Side chain choices for a nanobody against ribosomal protein bL21

The target was bL21, a protein of the large ribosomal subunit, from Bacillota. The binding site consisted mainly of β-strands, with some adjoining loops.

Target sequence: MYAIIETGGKQYKVQEGDVLKVEKLKADVDSVVKIDKVLAISSDDGFVVGKPYVDGAYVEAKVLEHAKDKKIIVFTYKSKTGYHRKLGHRQWYTKIQITKIAK

Starting nanobody (VHH) sequence: EVQLLESGGGEVQPGGSLRLSCAASGFTVSDSYMSWYRQAPGKQREWVSVITNHGMTMYAESVKGRFTISRDNAKNTLYLQMSSLRAEDTAVYYCAKNDVIGPPGETRDPDYWGQGTLVTVKP

In silico complex, binder last:
């Protein structure tokens, strides 16, 4: 069974047991969160599409950690002075493990 | 006005490959969920694969690892690459479209269907 979920404005294809990074969630590490923005579900007996969400569907996920990624550095400098400035930009993410897909 | 026209069906030996095409008109394929279904003689139509409007793909377990769904947005065309074909893959294959906008809810059936293209895997 697979689901397509939406969280943090992004979509993810998931199945039970998957570990993935998502946009930061407001939940404590080791807690279980419910994601009810389910766009579609596929299983052995077919495929269901929500408009926009599948009613009564949800995914439960265990929060594993919150962390910042080390991302591509964007830097600015003035060419004539040889000046350059490193702008470190790190994005928060939440790592989750999918524990249940339900409809 | 929505039209789906399948092509590329034919006869093939077991273990062979075919590529199905579905030319779409009246909408942009990347704005919808696009899917393949098939119907073997005497059986119910079954879902085979889907590609979502954001390009995620899903497959029925019976075809996973052997079939690949894709699309060409410039040609407004959906594809199904079939490989390692088996006798049980013999069916009429249908291109289908699920709208993602409409009354709130869910649907198991596509909103639009093509007329189908026959695939026969010889014994």
């Amino acid at each position: 069974m697979y689901a397509i979920i939406e969280t943090g404005g992004k979509q993810y294809k998931v199945q039970e047991g998957d570990v993935l990074k998502v946009e930061k969630l407001k939940a404590d590490v080791d807690s279980v969160v419910k994601i009810d923005k389910v766009l579609a579900i596929s299983s052995d007996d077919g495929f269901v599409v929500g408009k926009p969400y599948v009613d009564g569907a949800y995914v439960e996920a265990k929060v594993l950690e919150h962390a910042k990624d080390k991302k591509i550095i964007v830097f600015t400098y003035k060419s004539k002075t040889g000046y350059h400035r490193k702008l470190g930009h790190r994005q928060w993410y939440t790592k989750i493990q999918i524990t249940k897909i339900a409809k | 006005e929505v039209q789906l026209l399948e092509s590329g069906g034919g006869e093939v030996q077991p273990g062979g490959s075919l590529r199905l095409s579905c030319a779409a008109s009246g909408f942009t394929v990347s704005d919808s969920y696009m899917s393949w279904y098939r119907q073997a003689p005497g059986k119910q139509r079954e879902w085979v694969s889907v590609i979502t409007n954001h390009g995620m793909t899903m497959y029925a377990e019976s075809v996973k690892g052997r079939f690949t769904i894709s699309r060409d947005n410039a040609k407004n065309t959906l594809y199904l690459q079939m490989s390692s074909l088996r006798a049980e893959d013999t069916a009429v294959y249908y291109c289908a479209k699920n709208d993602v906008i409409g009354p709130p809810g869910e649907t198991r059936d596509p909103d639009y269907w093509g007329q189908g293209t026959l695939v026969t895997v010889k014994p």

Residues were numbered sequentially along each chain, without an antibody numbering scheme. Nothing was measured: all structures and effects on binding were computed predictions, best read as plausible estimates.

In the starting model, the nanobody's first binding loop, CDR1, lay against target Phe47 and Val49. CDR2 reached target Ile4 and the strand from Gln11 to Lys13, while CDR3 ran alongside target Val48 to Asp55. Each trial made one or two substitutions in the best design so far, called the incumbent, and was compared with it.

1. The binder received tyrosine in place of Asn98 and glycine in place of Pro104, both in CDR3. The asparagine had rested on target Val49, and the proline had only grazed target Lys51. The modelled interface improved, and this variant became the incumbent. Tyr98 covered target Phe47 as well as Val49, and Gly104 made a backbone-to-backbone hydrogen bond with Lys51, although binder Lys64 lost its hydrogen bond to target Tyr2. An aromatic ring can bury more nonpolar surface, and glycine has flexibility and a backbone NH that proline lacks. Either substitution could have helped, and the trial did not separate them.

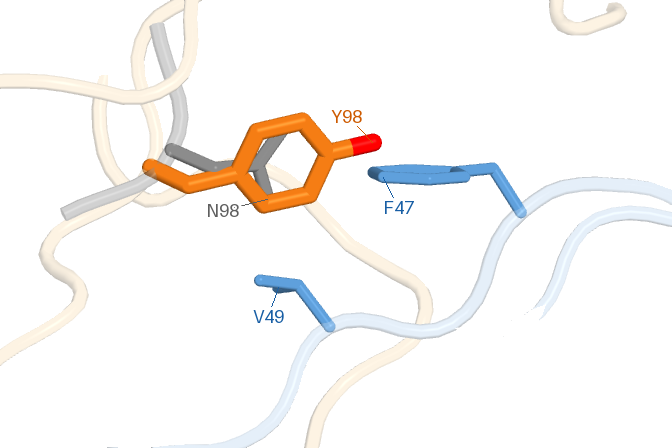
Tyrosine in place of Asn98 beside target Phe47 and Val49, with the old side chain gray, the new one orange and the target residues blue. Each close-up shows one of several predicted models, with close polar atoms joined by dashes; the text follows the consensus of the predictions, so the two can differ.

2. In CDR1, aspartate was tried in place of Tyr33, whose ring lay against target Val49. Computed binding went down sharply, and the incumbent stayed. The variant could not be placed reliably on the target, so its contacts were unknown. A short, charged side chain was probably a poor replacement for a ring on this nonpolar surface, since a carboxylate is costly to withdraw from water.

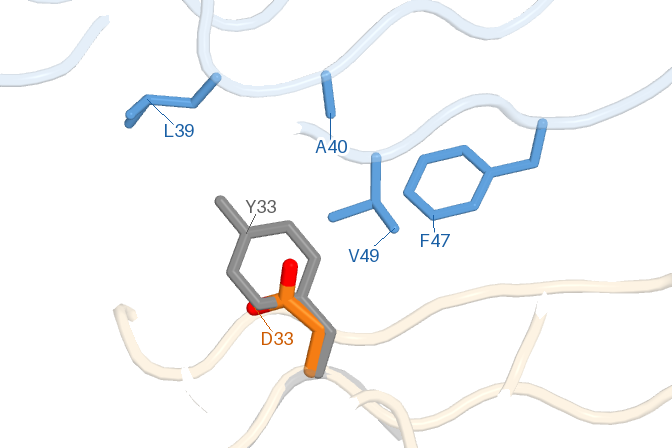
Aspartate in place of Tyr33, overlaid on the incumbent's pose, with target Leu39, Ala40, Phe47 and Val49.

3. Threonine went in place of Pro103, a CDR3 residue in faint contact with target Lys51. Computed binding was essentially unchanged, and the proline was retained. Threonine made the same marginal contact, suggesting that the position contributed little directly and that the loop did not depend on proline's rigidity there.

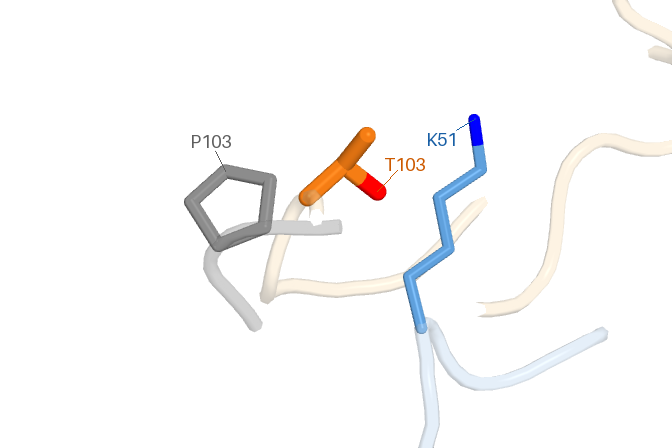
Threonine in place of Pro103, near target Lys51.

4. Phenylalanine was tested in place of Tyr33, the CDR1 residue resting on target Val49. The modelled interface improved greatly, and the substitution was carried forward. Phe33 touched target Leu39 in addition to Val49. Contacts also shifted in CDR2: binder Thr52 met target Ile4, and binder Thr52 and Asn53 gained hydrogen bonds to target Gln11 as binder His54 lost its own. Removing the hydroxyl probably let the ring settle better on the hydrophobic patch. Together with the aspartate result, this pointed to a preference for a nonpolar ring.

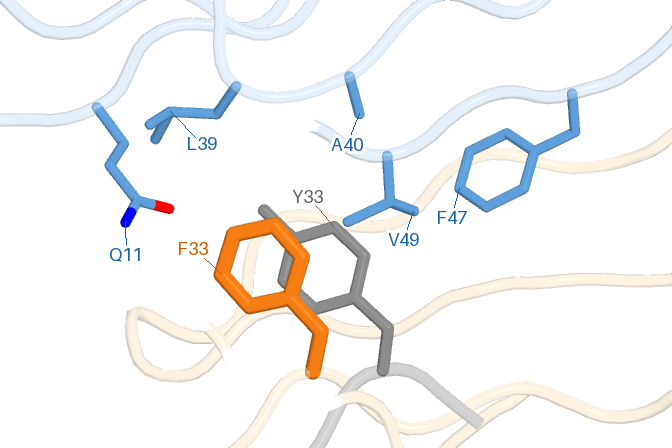
Phenylalanine in place of Tyr33, with target Gln11, Leu39, Ala40, Phe47 and Val49.

5. This trial put asparagine in place of Asp99, a CDR3 residue whose backbone formed a hydrogen bond to target Lys51. The modelled interface held about level, leaving the incumbent in place. Asn99 kept the bond, as might be expected of one made through the main chain. The negative charge apparently added little, despite the nearby lysine.

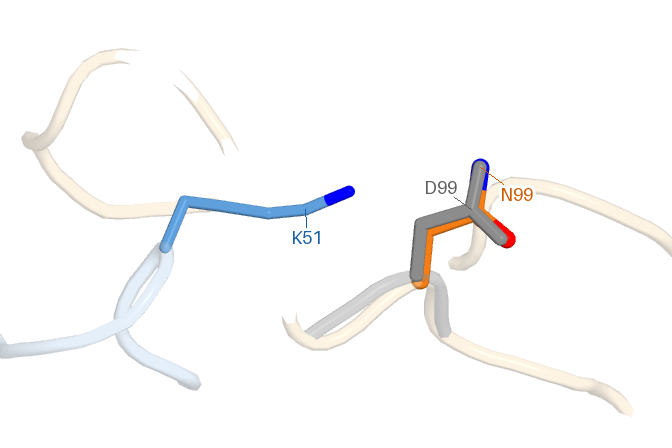
Asparagine in place of Asp99, beside target Lys51.

6. Glutamate was introduced in place of Gly105 in CDR3, where the binder's backbone was hydrogen-bonded to that of target Lys51. A large drop in computed binding followed, and the glycine was kept. Glu105 hardly reached Lys51, and the backbone bonds from binder Asp99 and Gly104 to that residue disappeared too. Glycine probably allowed a loop shape or a close approach that glutamate could not, and the opposite charges produced no compensating salt bridge.

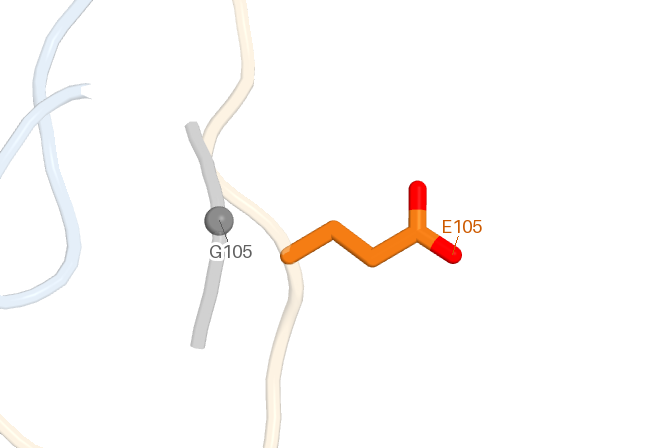
Glutamate in place of Gly105, with the earlier binder overlaid on the variant's pose and no target residue near enough to draw.

7. Leucine was tried in place of Thr107, which paired its CDR3 backbone with that of target Val49 and leaned on target Lys51. The modelled interface deteriorated severely, so the incumbent stood. No dependable bound arrangement emerged. Threonine is small, polar and well suited to an extended backbone, and the bulkier, wholly nonpolar leucine may have disturbed the pairing with the target strand.

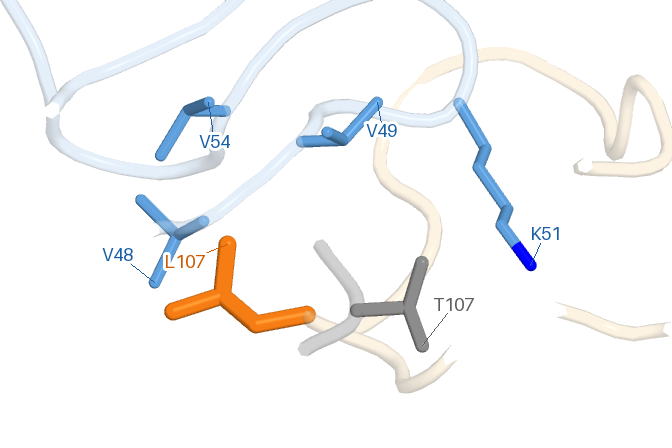
Leucine in place of Thr107, with target Val48, Val49, Lys51 and Val54.

8. The binder was given threonine in place of Asp99, the CDR3 residue with a main-chain hydrogen bond to target Lys51. Computed binding scarcely moved, and aspartate remained. Thr99 lacked the bond and only brushed the lysine. It therefore seemed that neither the charge nor this particular hydrogen bond was essential.

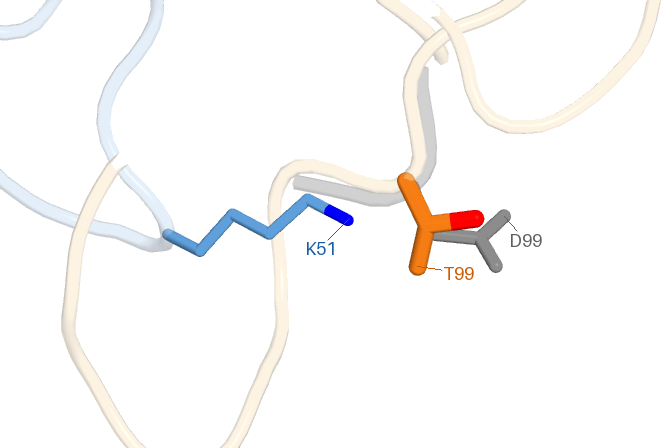
Threonine in place of Asp99, near target Lys51.

9. In CDR1, isoleucine went in place of Ser35, which made only a glancing contact with target Phe47. Computed binding went down a long way, and the substitution was discarded. Ile35 did press against Phe47, while binder Trp47 gained contact with target Gly46 and binder His54 a hydrogen bond to target Gln11. However, binder Thr52 came away from target Ile4, and binder Met58 from target Ala40 and Ser42. The larger side chain may have acted as a wedge, gaining local contact at the expense of the fit of CDR2.

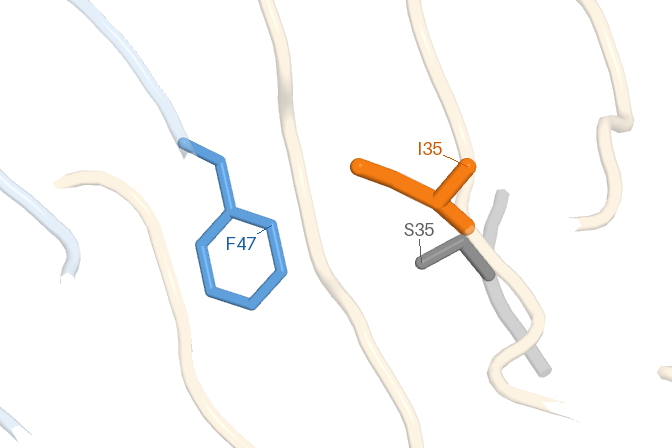
Isoleucine in place of Ser35, beside target Phe47.

10. Valine was tested in place of Thr52, a CDR2 residue that lay against target Ile4 and hydrogen-bonded to target Gln11. The modelled interface deteriorated markedly, and threonine stayed. Val52 still touched Ile4, but neither it nor binder Asn53 bonded to Gln11. Binder Met58 also left target Lys13, and binder Asp99 lost its bond to target Lys51. New contacts from binder Met56 to target Ile4 and from Met58 to target Ile41 did not compensate. Because valine has nearly threonine's shape, the missing hydroxyl was the likeliest cause.

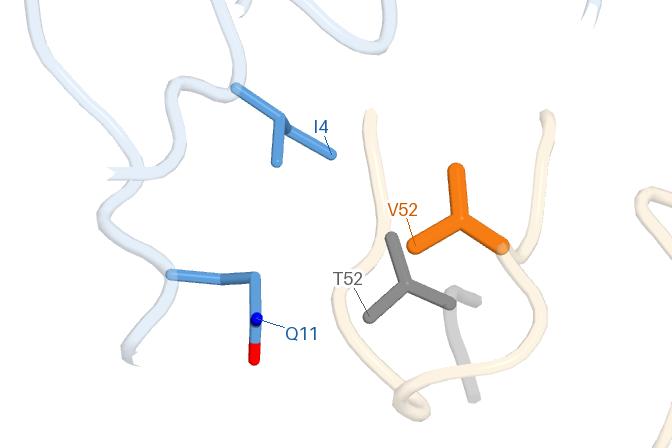
Valine in place of Thr52, with target Ile4 and Gln11.

11. CDR3 received tyrosine in place of Val100 and valine in place of Thr107. Val100 had skimmed target Gly50, Lys51 and Pro52, while Thr107 had shared a backbone hydrogen bond with target Val49 and rested on Lys51. Computed binding went down steeply, and neither substitution was kept. Tyr100 remained peripheral, and Val107 lay against target Val48 without the bond to Val49. Also lost were the contacts of binder Met58 with target Lys13 and binder Tyr98 with target Phe47, and the bond from binder Asp99 to Lys51. The earlier leucine result made the loss of threonine a plausible cause, but a cost from Tyr100 could not be excluded.

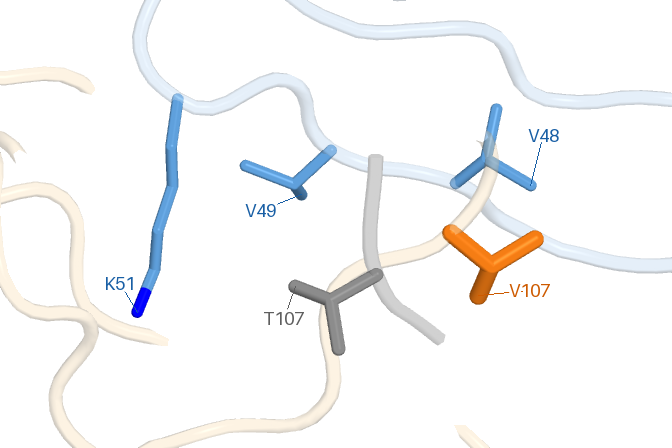
Valine in place of Thr107, with target Val48, Val49 and Lys51.

12. Asparagine was put in place of Met58, a CDR2 residue nestled among target Tyr2, Ile4, Lys13, Ala40, Ser42 and Phe47. The modelled interface deteriorated greatly, and the incumbent was retained. The prediction left the variant's position on the target uncertain. Methionine's long, flexible side chain probably moulded itself to this largely nonpolar surface in a way that a short polar amide could not.

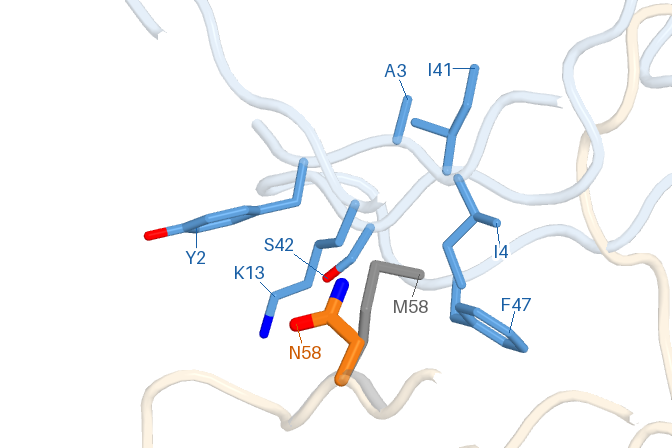
Asparagine in place of Met58, overlaid on the incumbent's pose, with target residues including Tyr2, Ile4, Lys13, Ser42 and Phe47.

13. This trial used arginine in place of His54, which sat against target Gln11 from CDR2. There was no appreciable change in computed binding, so histidine was kept. Arg54 rested on the same glutamine, and its extra length and positive charge apparently found no useful partner.

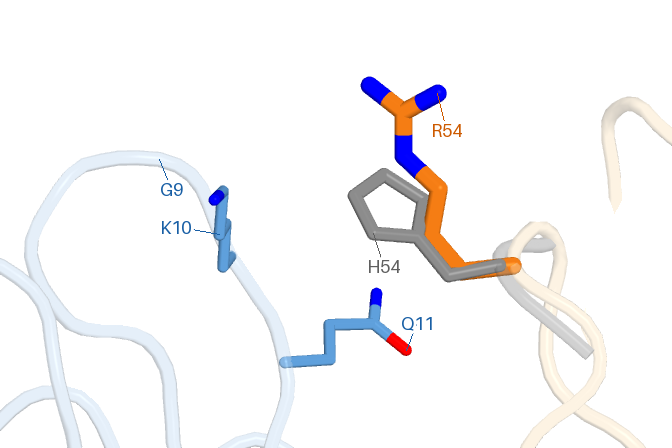
Arginine in place of His54, beside target Gly9, Lys10 and Gln11.

14. In CDR3, arginine was tried in place of Tyr98, whose ring covered target Phe47 and Val49. Computed binding went down heavily, and the tyrosine stayed. There was no trustworthy model of the complex from which to read new contacts. As with aspartate at binder position 33, the likely difficulty was exchanging a ring for a charge over the hydrophobic patch.

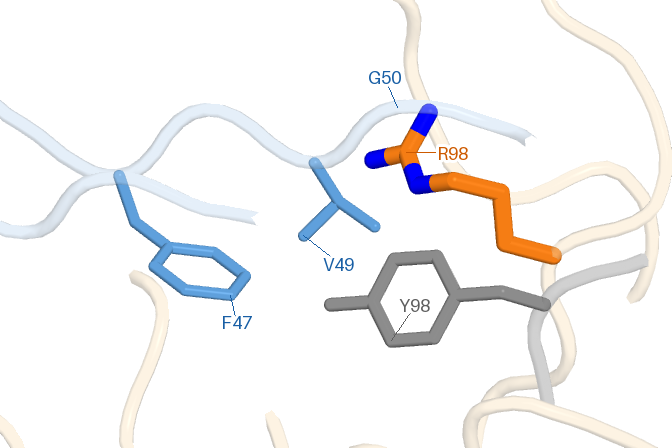
Arginine in place of Tyr98, with target Phe47, Val49 and Gly50.

15. Methionine went in place of His54, the CDR2 neighbour of target Gln11. The modelled interface was much as before, and the incumbent carried on. Met54 preserved the contact with Gln11. With histidine, arginine and methionine all faring alike, this position appeared to tolerate quite different chemistry.

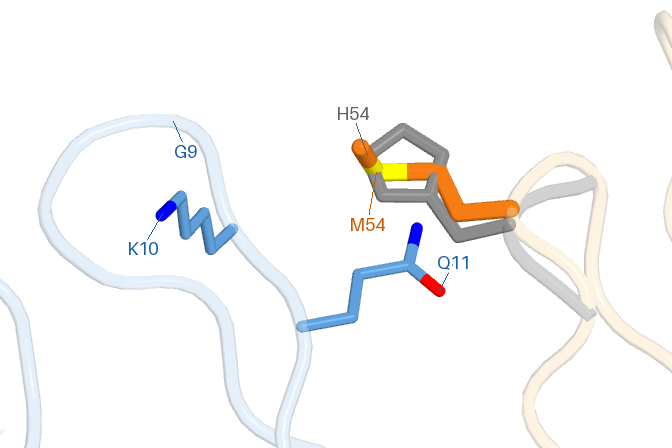
Methionine in place of His54, beside target Gly9, Lys10 and Gln11.

16. Valine was introduced in place of Met56, a CDR2 residue lying along target Gln11, Tyr12 and Lys13. Computed binding went up, making this variant the incumbent. Val56 kept contact with Gln11 and Lys13 and exchanged Tyr12 for target Ile4. Meanwhile binder Thr57 lost its backbone hydrogen bond to Lys13, and binder Met58 its contact with target Ala40. A compact, branched hydrophobic side chain may have fitted more snugly against Ile4, with less freedom of motion to give up than methionine.

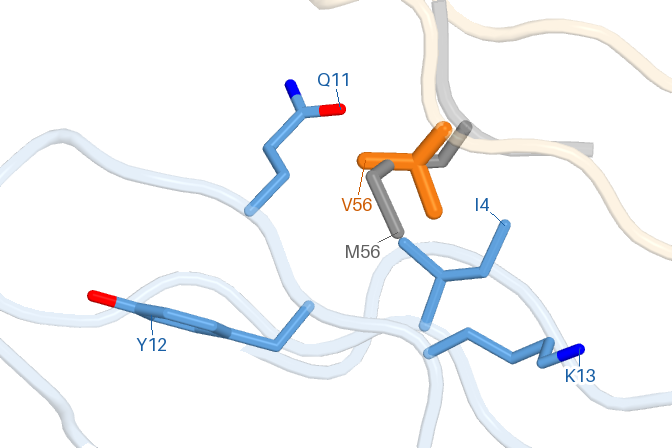
Valine in place of Met56, with target Ile4, Gln11, Tyr12 and Lys13.

17. Histidine was tested in place of Val56, which touched target Ile4, Gln11 and Lys13 from CDR2. The modelled interface deteriorated sharply, and valine was retained. His56 still met Ile4 and Gln11 but no longer Lys13. It added a hydrogen bond to the backbone of Gln11, and binder Thr57 recovered its bond to Lys13. These contacts did not readily explain so large a decline, though a polar ring may have suited the space beside Ile4 less well than either valine or methionine.

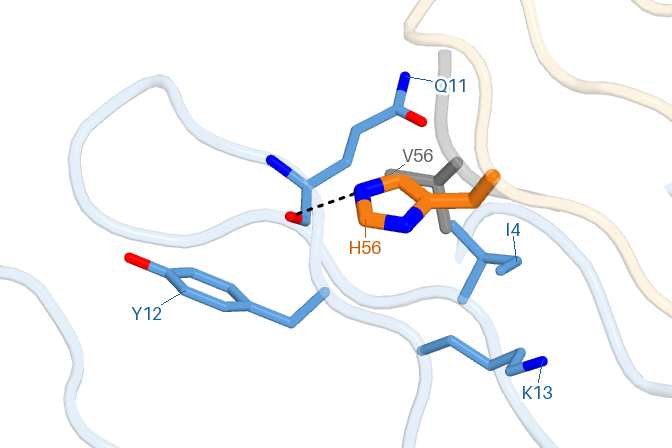
Histidine in place of Val56, with target Ile4, Gln11, Tyr12 and Lys13.

The best design overall was the variant from trial 16. It carried phenylalanine in place of Tyr33, valine in place of Met56, tyrosine in place of Asn98 and glycine in place of Pro104. Its computed binding was far above that of the starting design, and its interface was predicted with confidence.

Final nanobody sequence: EVQLLESGGGEVQPGGSLRLSCAASGFTVSDSFMSWYRQAPGKQREWVSVITNHGVTMYAESVKGRFTISRDNAKNTLYLQMSSLRAEDTAVYYCAKYDVIGPGGETRDPDYWGQGTLVTVKP

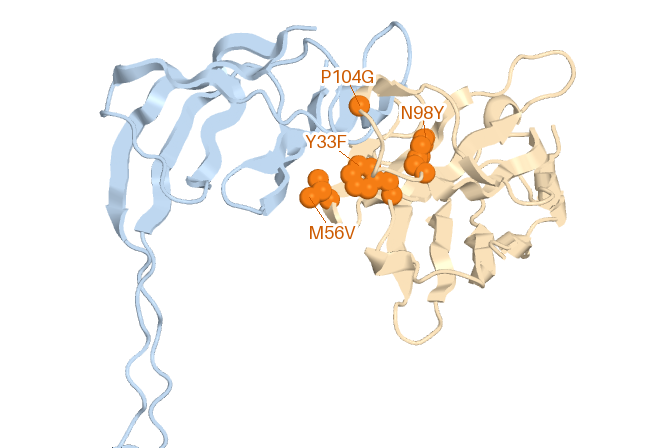
The whole final complex, with the target pale blue, the binder pale orange and the side chains that differ from the start shown as orange spheres.

The predictions favored a binder that covered target Leu39, Phe47 and Val49 with uncharged rings: phenylalanine at binder position 33 and tyrosine at 98. Around target Ile4 and Gln11, they favored a CDR2 with a long nonpolar methionine at 58, a compact valine at 56 and a threonine at 52 that could both pack and hydrogen-bond. Along target Val49 to Lys51, they favored backbone pairing through binder Gly104, Gly105 and Thr107. Salt bridges from binder Glu106 to target Lys103 and from binder Asp111 to target Lys51 accompanied that pairing, though no trial tested them.

Binder positions 54, 99 and 103 tolerated the substitutions tried. The choices to avoid, according to the predictions, were charge at 33 or 98, extra bulk at 35 or 105, a polar replacement at 56 or 58, and a purely nonpolar side chain in place of threonine at 52 or 107.